The starting design was a 125-residue nanobody modelled against a DUF479 domain-containing protein from Cytophagales.

Target sequence: MNFLAHLYLSGSNPQVQLGNFIGDFVRGKDLADRYHPDIVKGIQLHRIIDEFTDSHAIVKQSKERLRPKYRHYAPVIMDIYYDHFLAINWHLYHPDLLPDYAEQCYAMVLSNEAILPEQVKWMMPHMVKGNWLVNYARIEGIEKVLGGMARRSKFDSKMNEAGAELVQYHNEFNREFQSFFPLLKAEADKFLANH

Starting nanobody: EVQLQASGGGFVQPGGSLRLSCAASGYTGGILIMGWFRQAPGKEREFVSAITTRGSPDTYYADSVKGRFTISRDNSKNTVYLQMNSLRAEDTATYYCAPLLVYGGGDSGDDYDYWGQGTQVTVSS

Computed backbone of the complex, before any changes:
Amino acid sequence: MNFLAHLYLSGSNPQVQLGNFIGDFVRGKDLADRYHPDIVKGIQLHRIIDEFTDSHAIVKQSKERLRPKYRHYAPVIMDIYYDHFLAINWHLYHPDLLPDYAEQCYAMVLSNEAILPEQVKWMMPHMVKGNWLVNYARIEGIEKVLGGMARRSKFDSKMNEAGAELVQYHNEFNREFQSFFPLLKAEADKFLANH
Amino acid sequence: EVQLQASGGGFVQPGGSLRLSCAASGYTGGILIMGWFRQAPGKEREFVSAITTRGSPDTYYADSVKGRFTISRDNSKNTVYLQMNSLRAEDTATYYCAPLLVYGGGDSGDDYDYWGQGTQVTVSS
């Protein structure tokens, strides 16, 4: 899952949302010494989401469709695709409009600049200017993400071409997302209820 | 700034072994895949091996090194290793490591050079 899903699955607590949002940029250290307990909870939730997603049989079905061409990049591509399907189905999952939700998330992250990892500080102006969370709903937005990753990689990943498979198999991926995401949501809600 | 340090190169006879290390420092968050590449003098840089950083490790090898090289990682040290066995003269090159980073957005266009200094491997009698 990518940035939109991690924000959504955190519920309404901004500190949990922030922890989940930055989770890829924070590695196993003394987290409680560096972050508020609710931010630590968000970082822990991020790891649970990734582990549940990476091992799930429905997600394996999606990845196997990509694996002949994209091989070990298939998991990376699927994380990006699933934020696309969350964005286009947003009205099924959240009462606020996606543009309003995105603006609230950008404002929340920027108001916490002092504690952001340097990589997140660098990223935020680009994310806001490009309105990344809203543009995940557009095929062009997904193509920009994949193109950016391919240009920055020393690998011959072909990820700049993966917009084609998103279009070709759009119905199949959407069906798989709609079957998977409620299960992931339930797992996230269980974590939040118990912690 | 991501800083990648490849090390463990050296001189070895044909059939010998070496173990390379790639340690990431500075900017270490957001690494999704770590890969090994090599460049012999006068040749283009070529892919050797890659490993994913999350969940169960998924590994990949160029055909020229399958069965001889093994990639692994130590999550506690942010380090990836390349065990090179049954080395051949054609394995002589400078070896580099490079990351694939998490990236969620549009066209950033930033010129981040993630190549560190390489480590020389020389296979000769």

Residues are numbered sequentially along each chain, without an antibody numbering scheme. All structures and binding outcomes were computed, and none was tested experimentally.

The nanobody engaged through all three complementarity-determining regions (CDRs) and part of its framework. In CDR1, Ile33 lay against target His72, Tyr73, Val76 and Phe155. CDR2 supplied salt bridges, from Arg54 to target Asp24, Asp50 and Asp79, and from Asp58 to target Arg67. In CDR3, Leu100 met target Tyr73, Ser153, Phe155 and Met159, while later residues reached target Trp122 and Trp132. Framework Phe37, Phe47 and Trp115 together covered target Lys154 and Phe155.

## Mutant 1: Tyr27Glu/Tyr114Lys

The Tyr27Glu/Tyr114Lys variant was predicted to bind about as strongly as the starting design. In CDR1, Tyr27 had rested on target Gln119, and Glu27 added hydrogen bonds to the backbone of target Glu118 and Gln119. In CDR3, Lys114 gave up the tyrosine's hydrogen bond to target Arg152 and only grazed Lys154. Gain and loss may have cancelled, and the starting design remained the current lead.

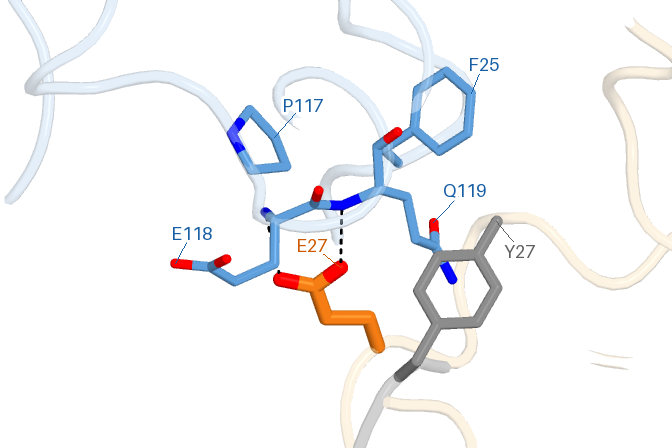
Tyr27Glu near target Glu118 and Gln119, with the old side chain gray, the new one orange and target residues blue. The close-ups each come from a single predicted structure, whose polar contacts are dashed; some don't hold up in repeat predictions, and the text doesn't count them.

## Mutant 2: Tyr27Ile/Ile31Gln/Asp58His

In the computational screen, Tyr27Ile/Ile31Gln/Asp58His was predicted to weaken binding. Tyr27 had touched target Gln119, Ile31 had skimmed target Arg27, and Asp58 had paired with target Arg67. The mutant could not be placed reliably. Removing the negative charge opposite that arginine was a plausible cause, although the CDR1 mutations may have contributed.

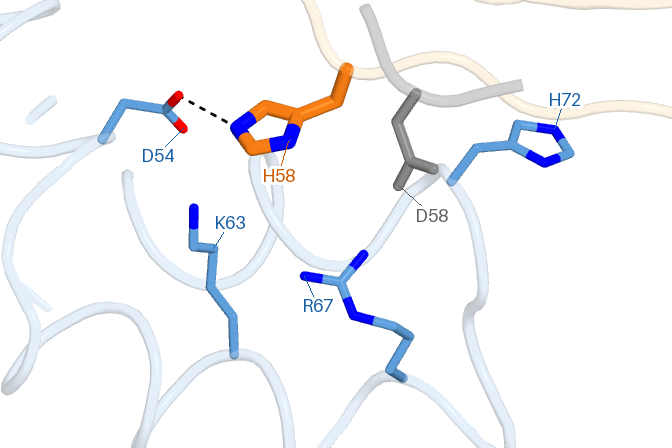
Asp58His with target Asp54, Lys63, Arg67 and His72.

## Mutant 3: Ile33Phe

Carrying Ile33Phe, the binder was expected to attach less firmly. Isoleucine had fitted among target His72, Tyr73, Val76 and Phe155, whereas phenylalanine gave no dependable structure of the complex. Both are hydrophobic, so the larger, flat ring probably had the wrong shape for this space.

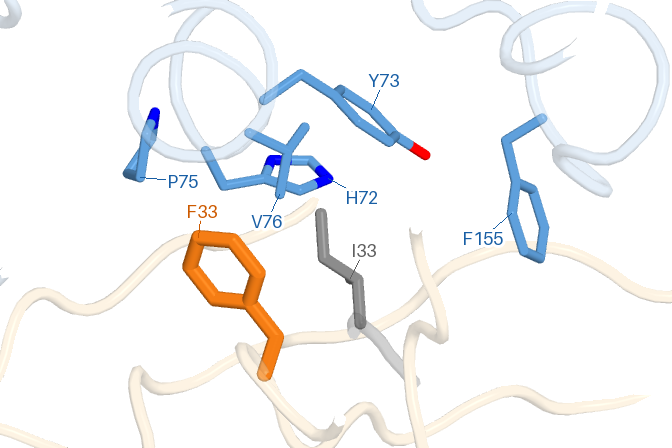
Ile33Phe with target His72, Tyr73, Val76 and Phe155.

## Mutant 4: Thr28Val/Ala50Trp/Arg54Ser

The predicted effect of Thr28Val/Ala50Trp/Arg54Ser on affinity was detrimental. Thr28 had scarcely reached target Arg27, but Ala50 had sat against target His72 and Arg54 had bridged to the target's aspartate cluster. The new arrangement was uncertain. Crowding by tryptophan or loss of the arginine's charge could each explain the decline.

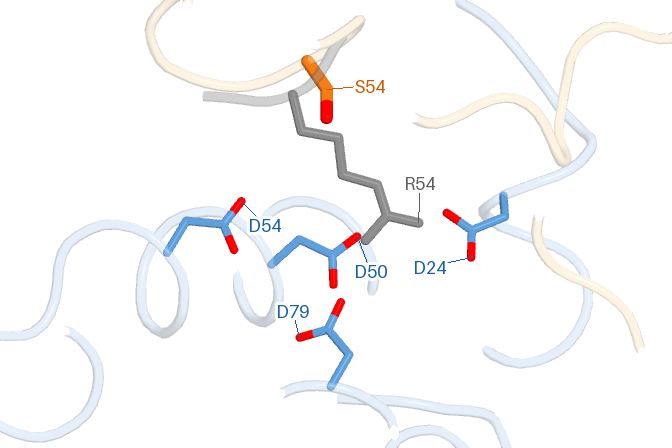
Arg54Ser laid onto the lead's pose, with target Asp24, Asp50 and Asp79.

## Mutant 5: Gly105Met/Asp107Glu

The Gly105Met/Asp107Glu variant was expected to bind about as well as the current lead. In CDR3, Gly105 had brushed target Trp132 and Val145, and Asp107 had no stable partner. The new side chains could not be located with confidence, so contacts did not explain the tie. The starting design was retained.

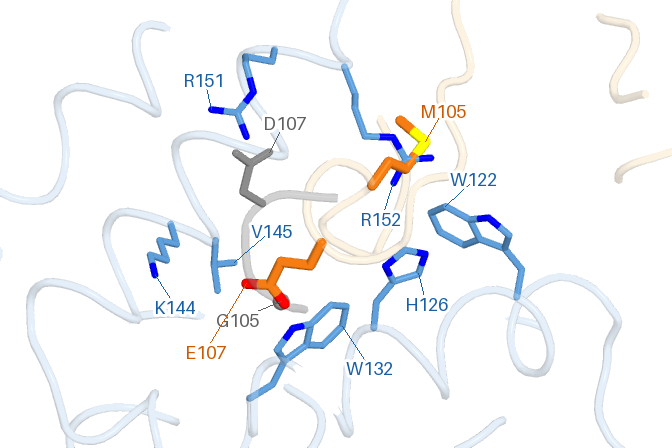
Gly105Met/Asp107Glu laid onto the lead's pose, with target Trp122, Trp132, Val145 and Arg151.

## Mutant 6: Tyr112Leu

The Tyr112Leu variant was predicted to bind far more strongly. Tyr112, in CDR3, had only grazed target Arg152. Leucine lay along target Arg152, Ser153 and Lys154, and its backbone hydrogen-bonded to that lysine. The smaller side chain probably let CDR3 settle closer to this segment.

The whole binder also shifted. Thr52 met target Pro75 and Ser56 hydrogen-bonded to the backbone of target Glu51, while CDR1 lost contacts, including the backbone bond from Gly30 to target Asp24. This mutant became the current lead.

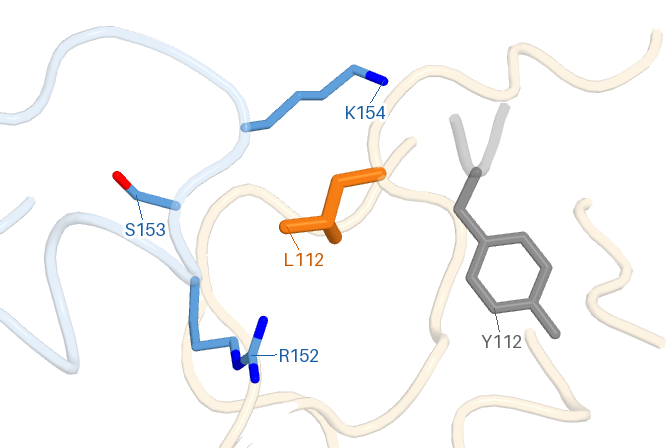
Tyr112Leu with target Arg152, Ser153 and Lys154, the old binder laid onto the new pose.

## Mutant 7: Leu101Phe/Leu112Tyr

In the screen, Leu101Phe/Leu112Tyr was predicted to weaken binding greatly. In the lead, CDR3 Leu101 had nestled among target Tyr73, Val76, Met149, Arg152, Ser153 and Met159. Phenylalanine hardly reached target Met149 and Arg152, and the restored Tyr112 lost the backbone bond to target Lys154. The binder shifted again, breaking the salt bridge from Asp58 to target Arg67. Undoing Tyr112Leu could alone account for a large loss, so the cost of Phe101 remained unknown.

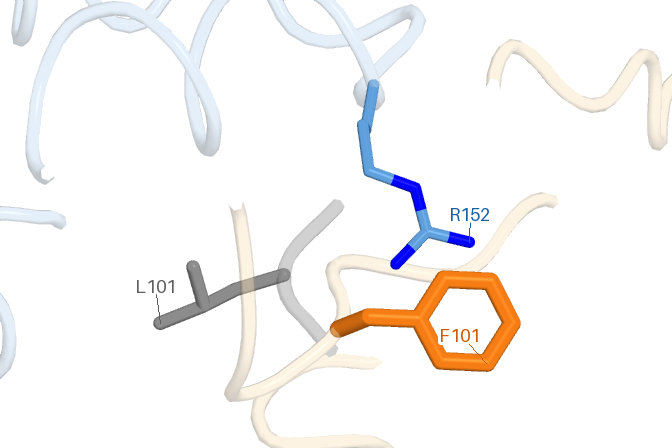
Leu101Phe with target Arg152, the old binder laid onto the new pose.

## Mutant 8: Thr52Tyr/Tyr103Arg/Asp107Trp

With Thr52Tyr/Tyr103Arg/Asp107Trp, the binder was expected to attach much less firmly. Tyr52 kept the threonine's contact with target Pro75 and added Val76. Tyr103 had engaged target Asp24 and Phe25; arginine kept both, forming a salt bridge with the aspartate, and reached target Asn2 and Phe3. Position 107 stayed peripheral. These local contacts did not explain the decline, which may have reflected hydrogen bonds lost elsewhere, from Ser56 to target Glu51 and from Tyr114 to target Lys154.

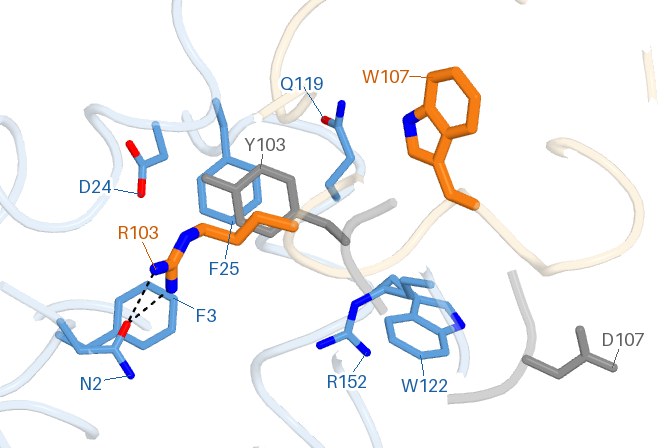
Tyr103Arg/Asp107Trp with target Asn2, Phe3, Asp24, Phe25 and Gln119.

## Mutant 9: Leu100Phe

The computed effect of Leu100Phe on affinity was severely detrimental. Leu100 had fitted against target His72, Tyr73 and Phe155 while pairing backbone to backbone with target Lys154. No trustworthy pose emerged for the mutant. As at binder position 33, an aromatic ring was probably too bulky for this patch.

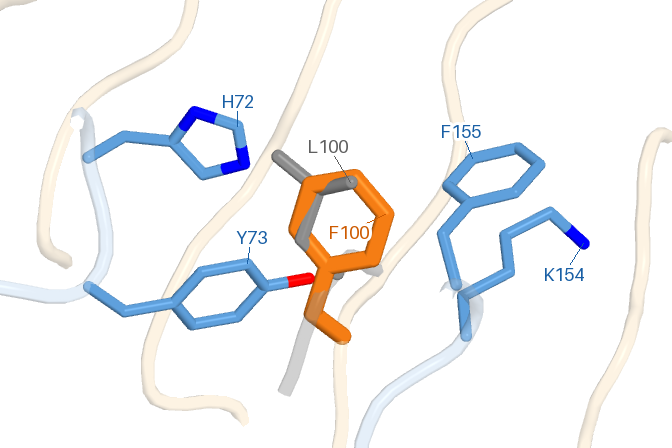
Leu100Phe laid onto the lead's pose, with target His72, Tyr73, Lys154 and Phe155.

## Mutant 10: Gly30Ser/Thr52Ser

The Gly30Ser/Thr52Ser variant was expected to bind much less tightly than the current lead. Gly30 had skimmed target Gln119, whereas Ser30 hydrogen-bonded to it and touched target Phe25. Ser52, lacking threonine's methyl group, lost its hold on target Pro75. Hydrogen bonds from Ser56 to target Glu51 and from Val102 to target Arg152 also disappeared. The losses apparently outweighed the CDR1 gains, although neither mutation was tested alone.

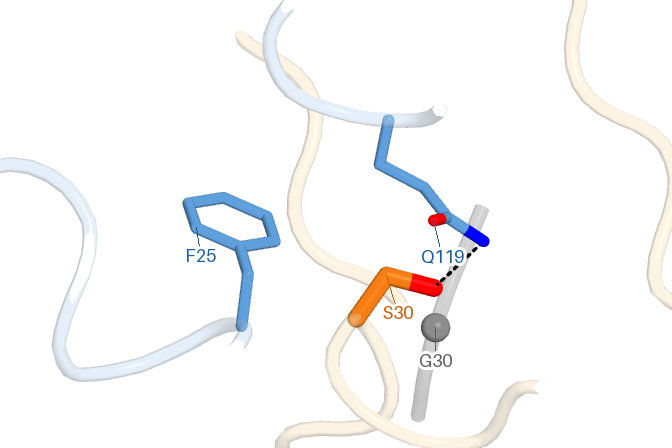
Gly30Ser with target Phe25 and Gln119.

## Mutant 11: Tyr103Pro/Gly105Tyr/Ser108Arg

The Tyr103Pro/Gly105Tyr/Ser108Arg variant was predicted to bind more strongly. Where Gly105 had made only glancing contact, tyrosine spread across target Trp122, Met123, His126 and Trp132, a surface chemically suited to an aromatic ring. Pro103 stayed against target Phe25 and exchanged a hydrogen bond to target Asp24 for one from its backbone to target Arg152. Arg108 lay against target Arg152 and Lys154, where serine had made little contact. Asp107 also gained a salt bridge to target Arg151. Credit could not be divided among the three CDR3 mutations, and all joined Tyr112Leu in the current lead.

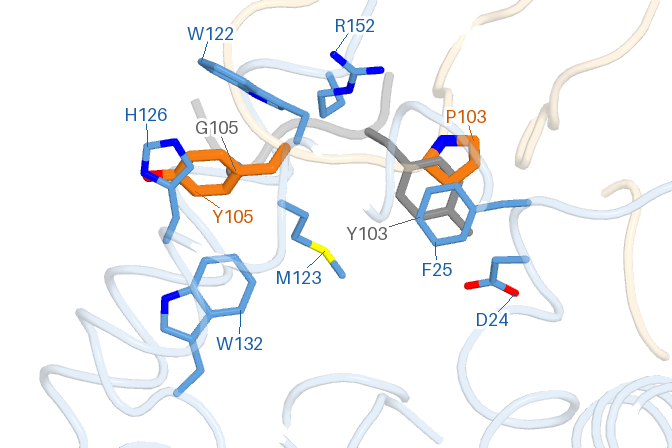
Tyr103Pro/Gly105Tyr with target Phe25, Trp122, Met123, His126, Trp132 and Arg152.

## Mutant 12: Gly29Ser/Leu100Ile

In the screen, Gly29Ser/Leu100Ile was predicted to strengthen binding. Ile100 preserved leucine's contacts with target His72 and Phe155 and its backbone pairing with target Lys154. It added packing against target Tyr73 and a backbone hydrogen bond to target Ser153. Ser29 in CDR1, like the glycine before it, touched the target only lightly, and Asp107 lost its salt bridge. Isoleucine's branching may have fitted better, though a contribution from serine could not be excluded. Both mutations were carried forward.

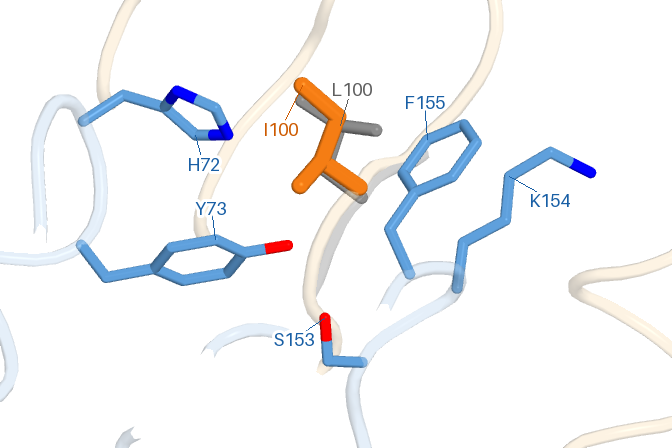
Leu100Ile with target His72, Tyr73, Ser153, Lys154 and Phe155.

## Mutant 13: Arg54Phe/Pro99Ile

Carrying Arg54Phe/Pro99Ile, the binder was expected to attach far less firmly. Despite the nearby positive charge of target Arg27, Arg54 had held target Asp24 through a salt bridge and a hydrogen bond. Pro99 had merely brushed target Lys154. The mutant's placement was unreliable, but phenylalanine could supply neither polar interaction, and replacing proline may also have altered the shape of CDR3.

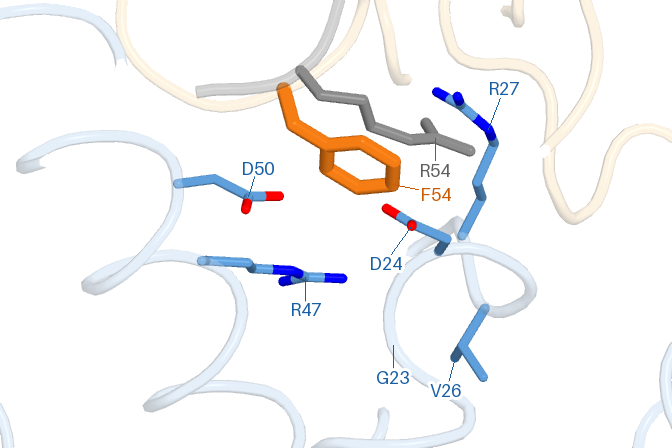
Arg54Phe with target Asp24, Arg27 and Asp50.

## Mutant 14: Ile100Glu/Leu101Ile/Tyr105Phe

The modelled effect of Ile100Glu/Leu101Ile/Tyr105Phe on affinity was strongly detrimental. Glu100 hydrogen-bonded to target Tyr73 and Ser153 but lost the backbone pairing with target Lys154. Ile101 no longer reached target Val76, Met149 or Arg152, and Phe105 left target His126 and Trp132 for Arg152. Placing a charge among aromatic rings was probably costly, though all three mutations shed contacts.

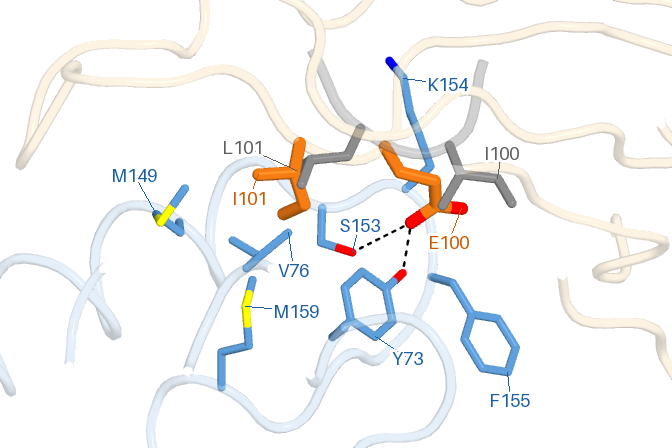
Ile100Glu/Leu101Ile with target Tyr73, Val76, Met149, Ser153 and Phe155.

## Mutant 15: Tyr105Gln/Leu112Ser

The Tyr105Gln/Leu112Ser variant was expected to bind far less tightly than the current lead. Gln105 kept target Trp132 but abandoned Trp122, Met123 and His126 for Phe3, Val145 and a hydrogen bond to Tyr136. Ser112 retained the backbone bond to target Lys154 without leucine's packing, and Arg54 exchanged its salt bridge to target Asp24 for one to Asp79. The new polar contacts apparently could not replace the lost nonpolar surface.

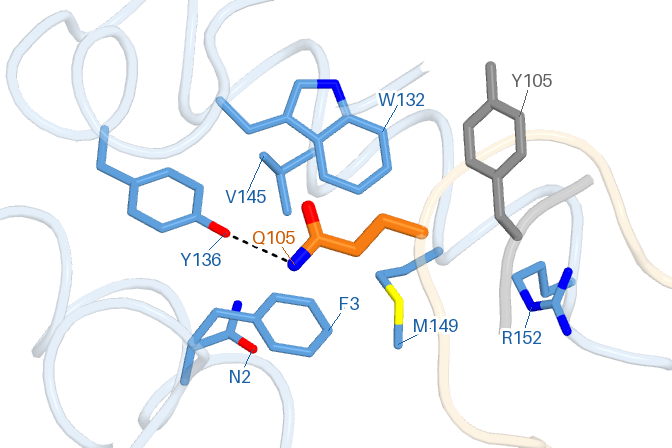
Tyr105Gln with target Phe3, Trp132, Tyr136 and Val145.

## What the target favored

The best design was mutant 12, which carried Gly29Ser/Leu100Ile/Tyr103Pro/Gly105Tyr/Ser108Arg/Tyr112Leu. Its interface was modelled with confidence, and it was predicted to bind far better than the starting design.

Final nanobody: EVQLQASGGGFVQPGGSLRLSCAASGYTSGILIMGWFRQAPGKEREFVSAITTRGSPDTYYADSVKGRFTISRDNSKNTVYLQMNSLRAEDTATYYCAPILVPGYGDRGDDLDYWGQGTQVTVSS

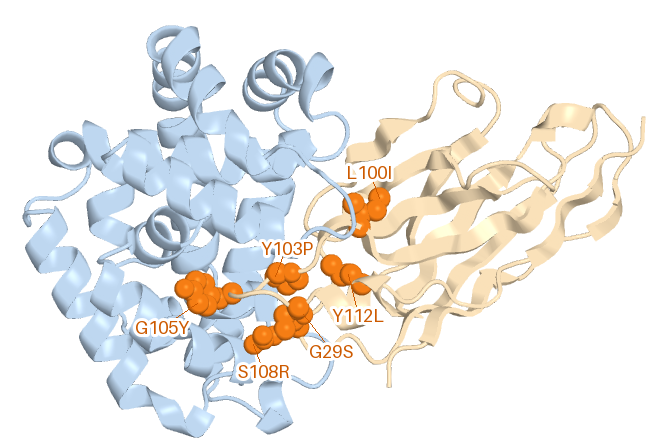
The final complex, with the target pale blue, the binder pale orange and side chains that differ from the start as orange spheres.

The predictions favored a CDR3 lying closely along target Arg152 to Phe155, secured by backbone hydrogen bonds and aliphatic side chains: isoleucine at binder position 100 and leucine at 101 and 112. Only Leu112 showed its benefit in isolation. The best designs also set Tyr105 against the patch around target Trp122 and Trp132, accompanied by Pro103 and Arg108. In CDR2 they kept positive Arg54 opposite target Asp24, negative Asp58 opposite target Lys63 and Arg67, and compact Thr52 against target Pro75.

The predictions disfavored aromatic bulk at binder positions 33, 100 and 112. Less directly, combined mutations argued against polar replacements at 100, 105 and 112, and against removing the CDR2 charges. Extra local contacts were a poor guide when they came at the expense of established packing and backbone hydrogen bonds.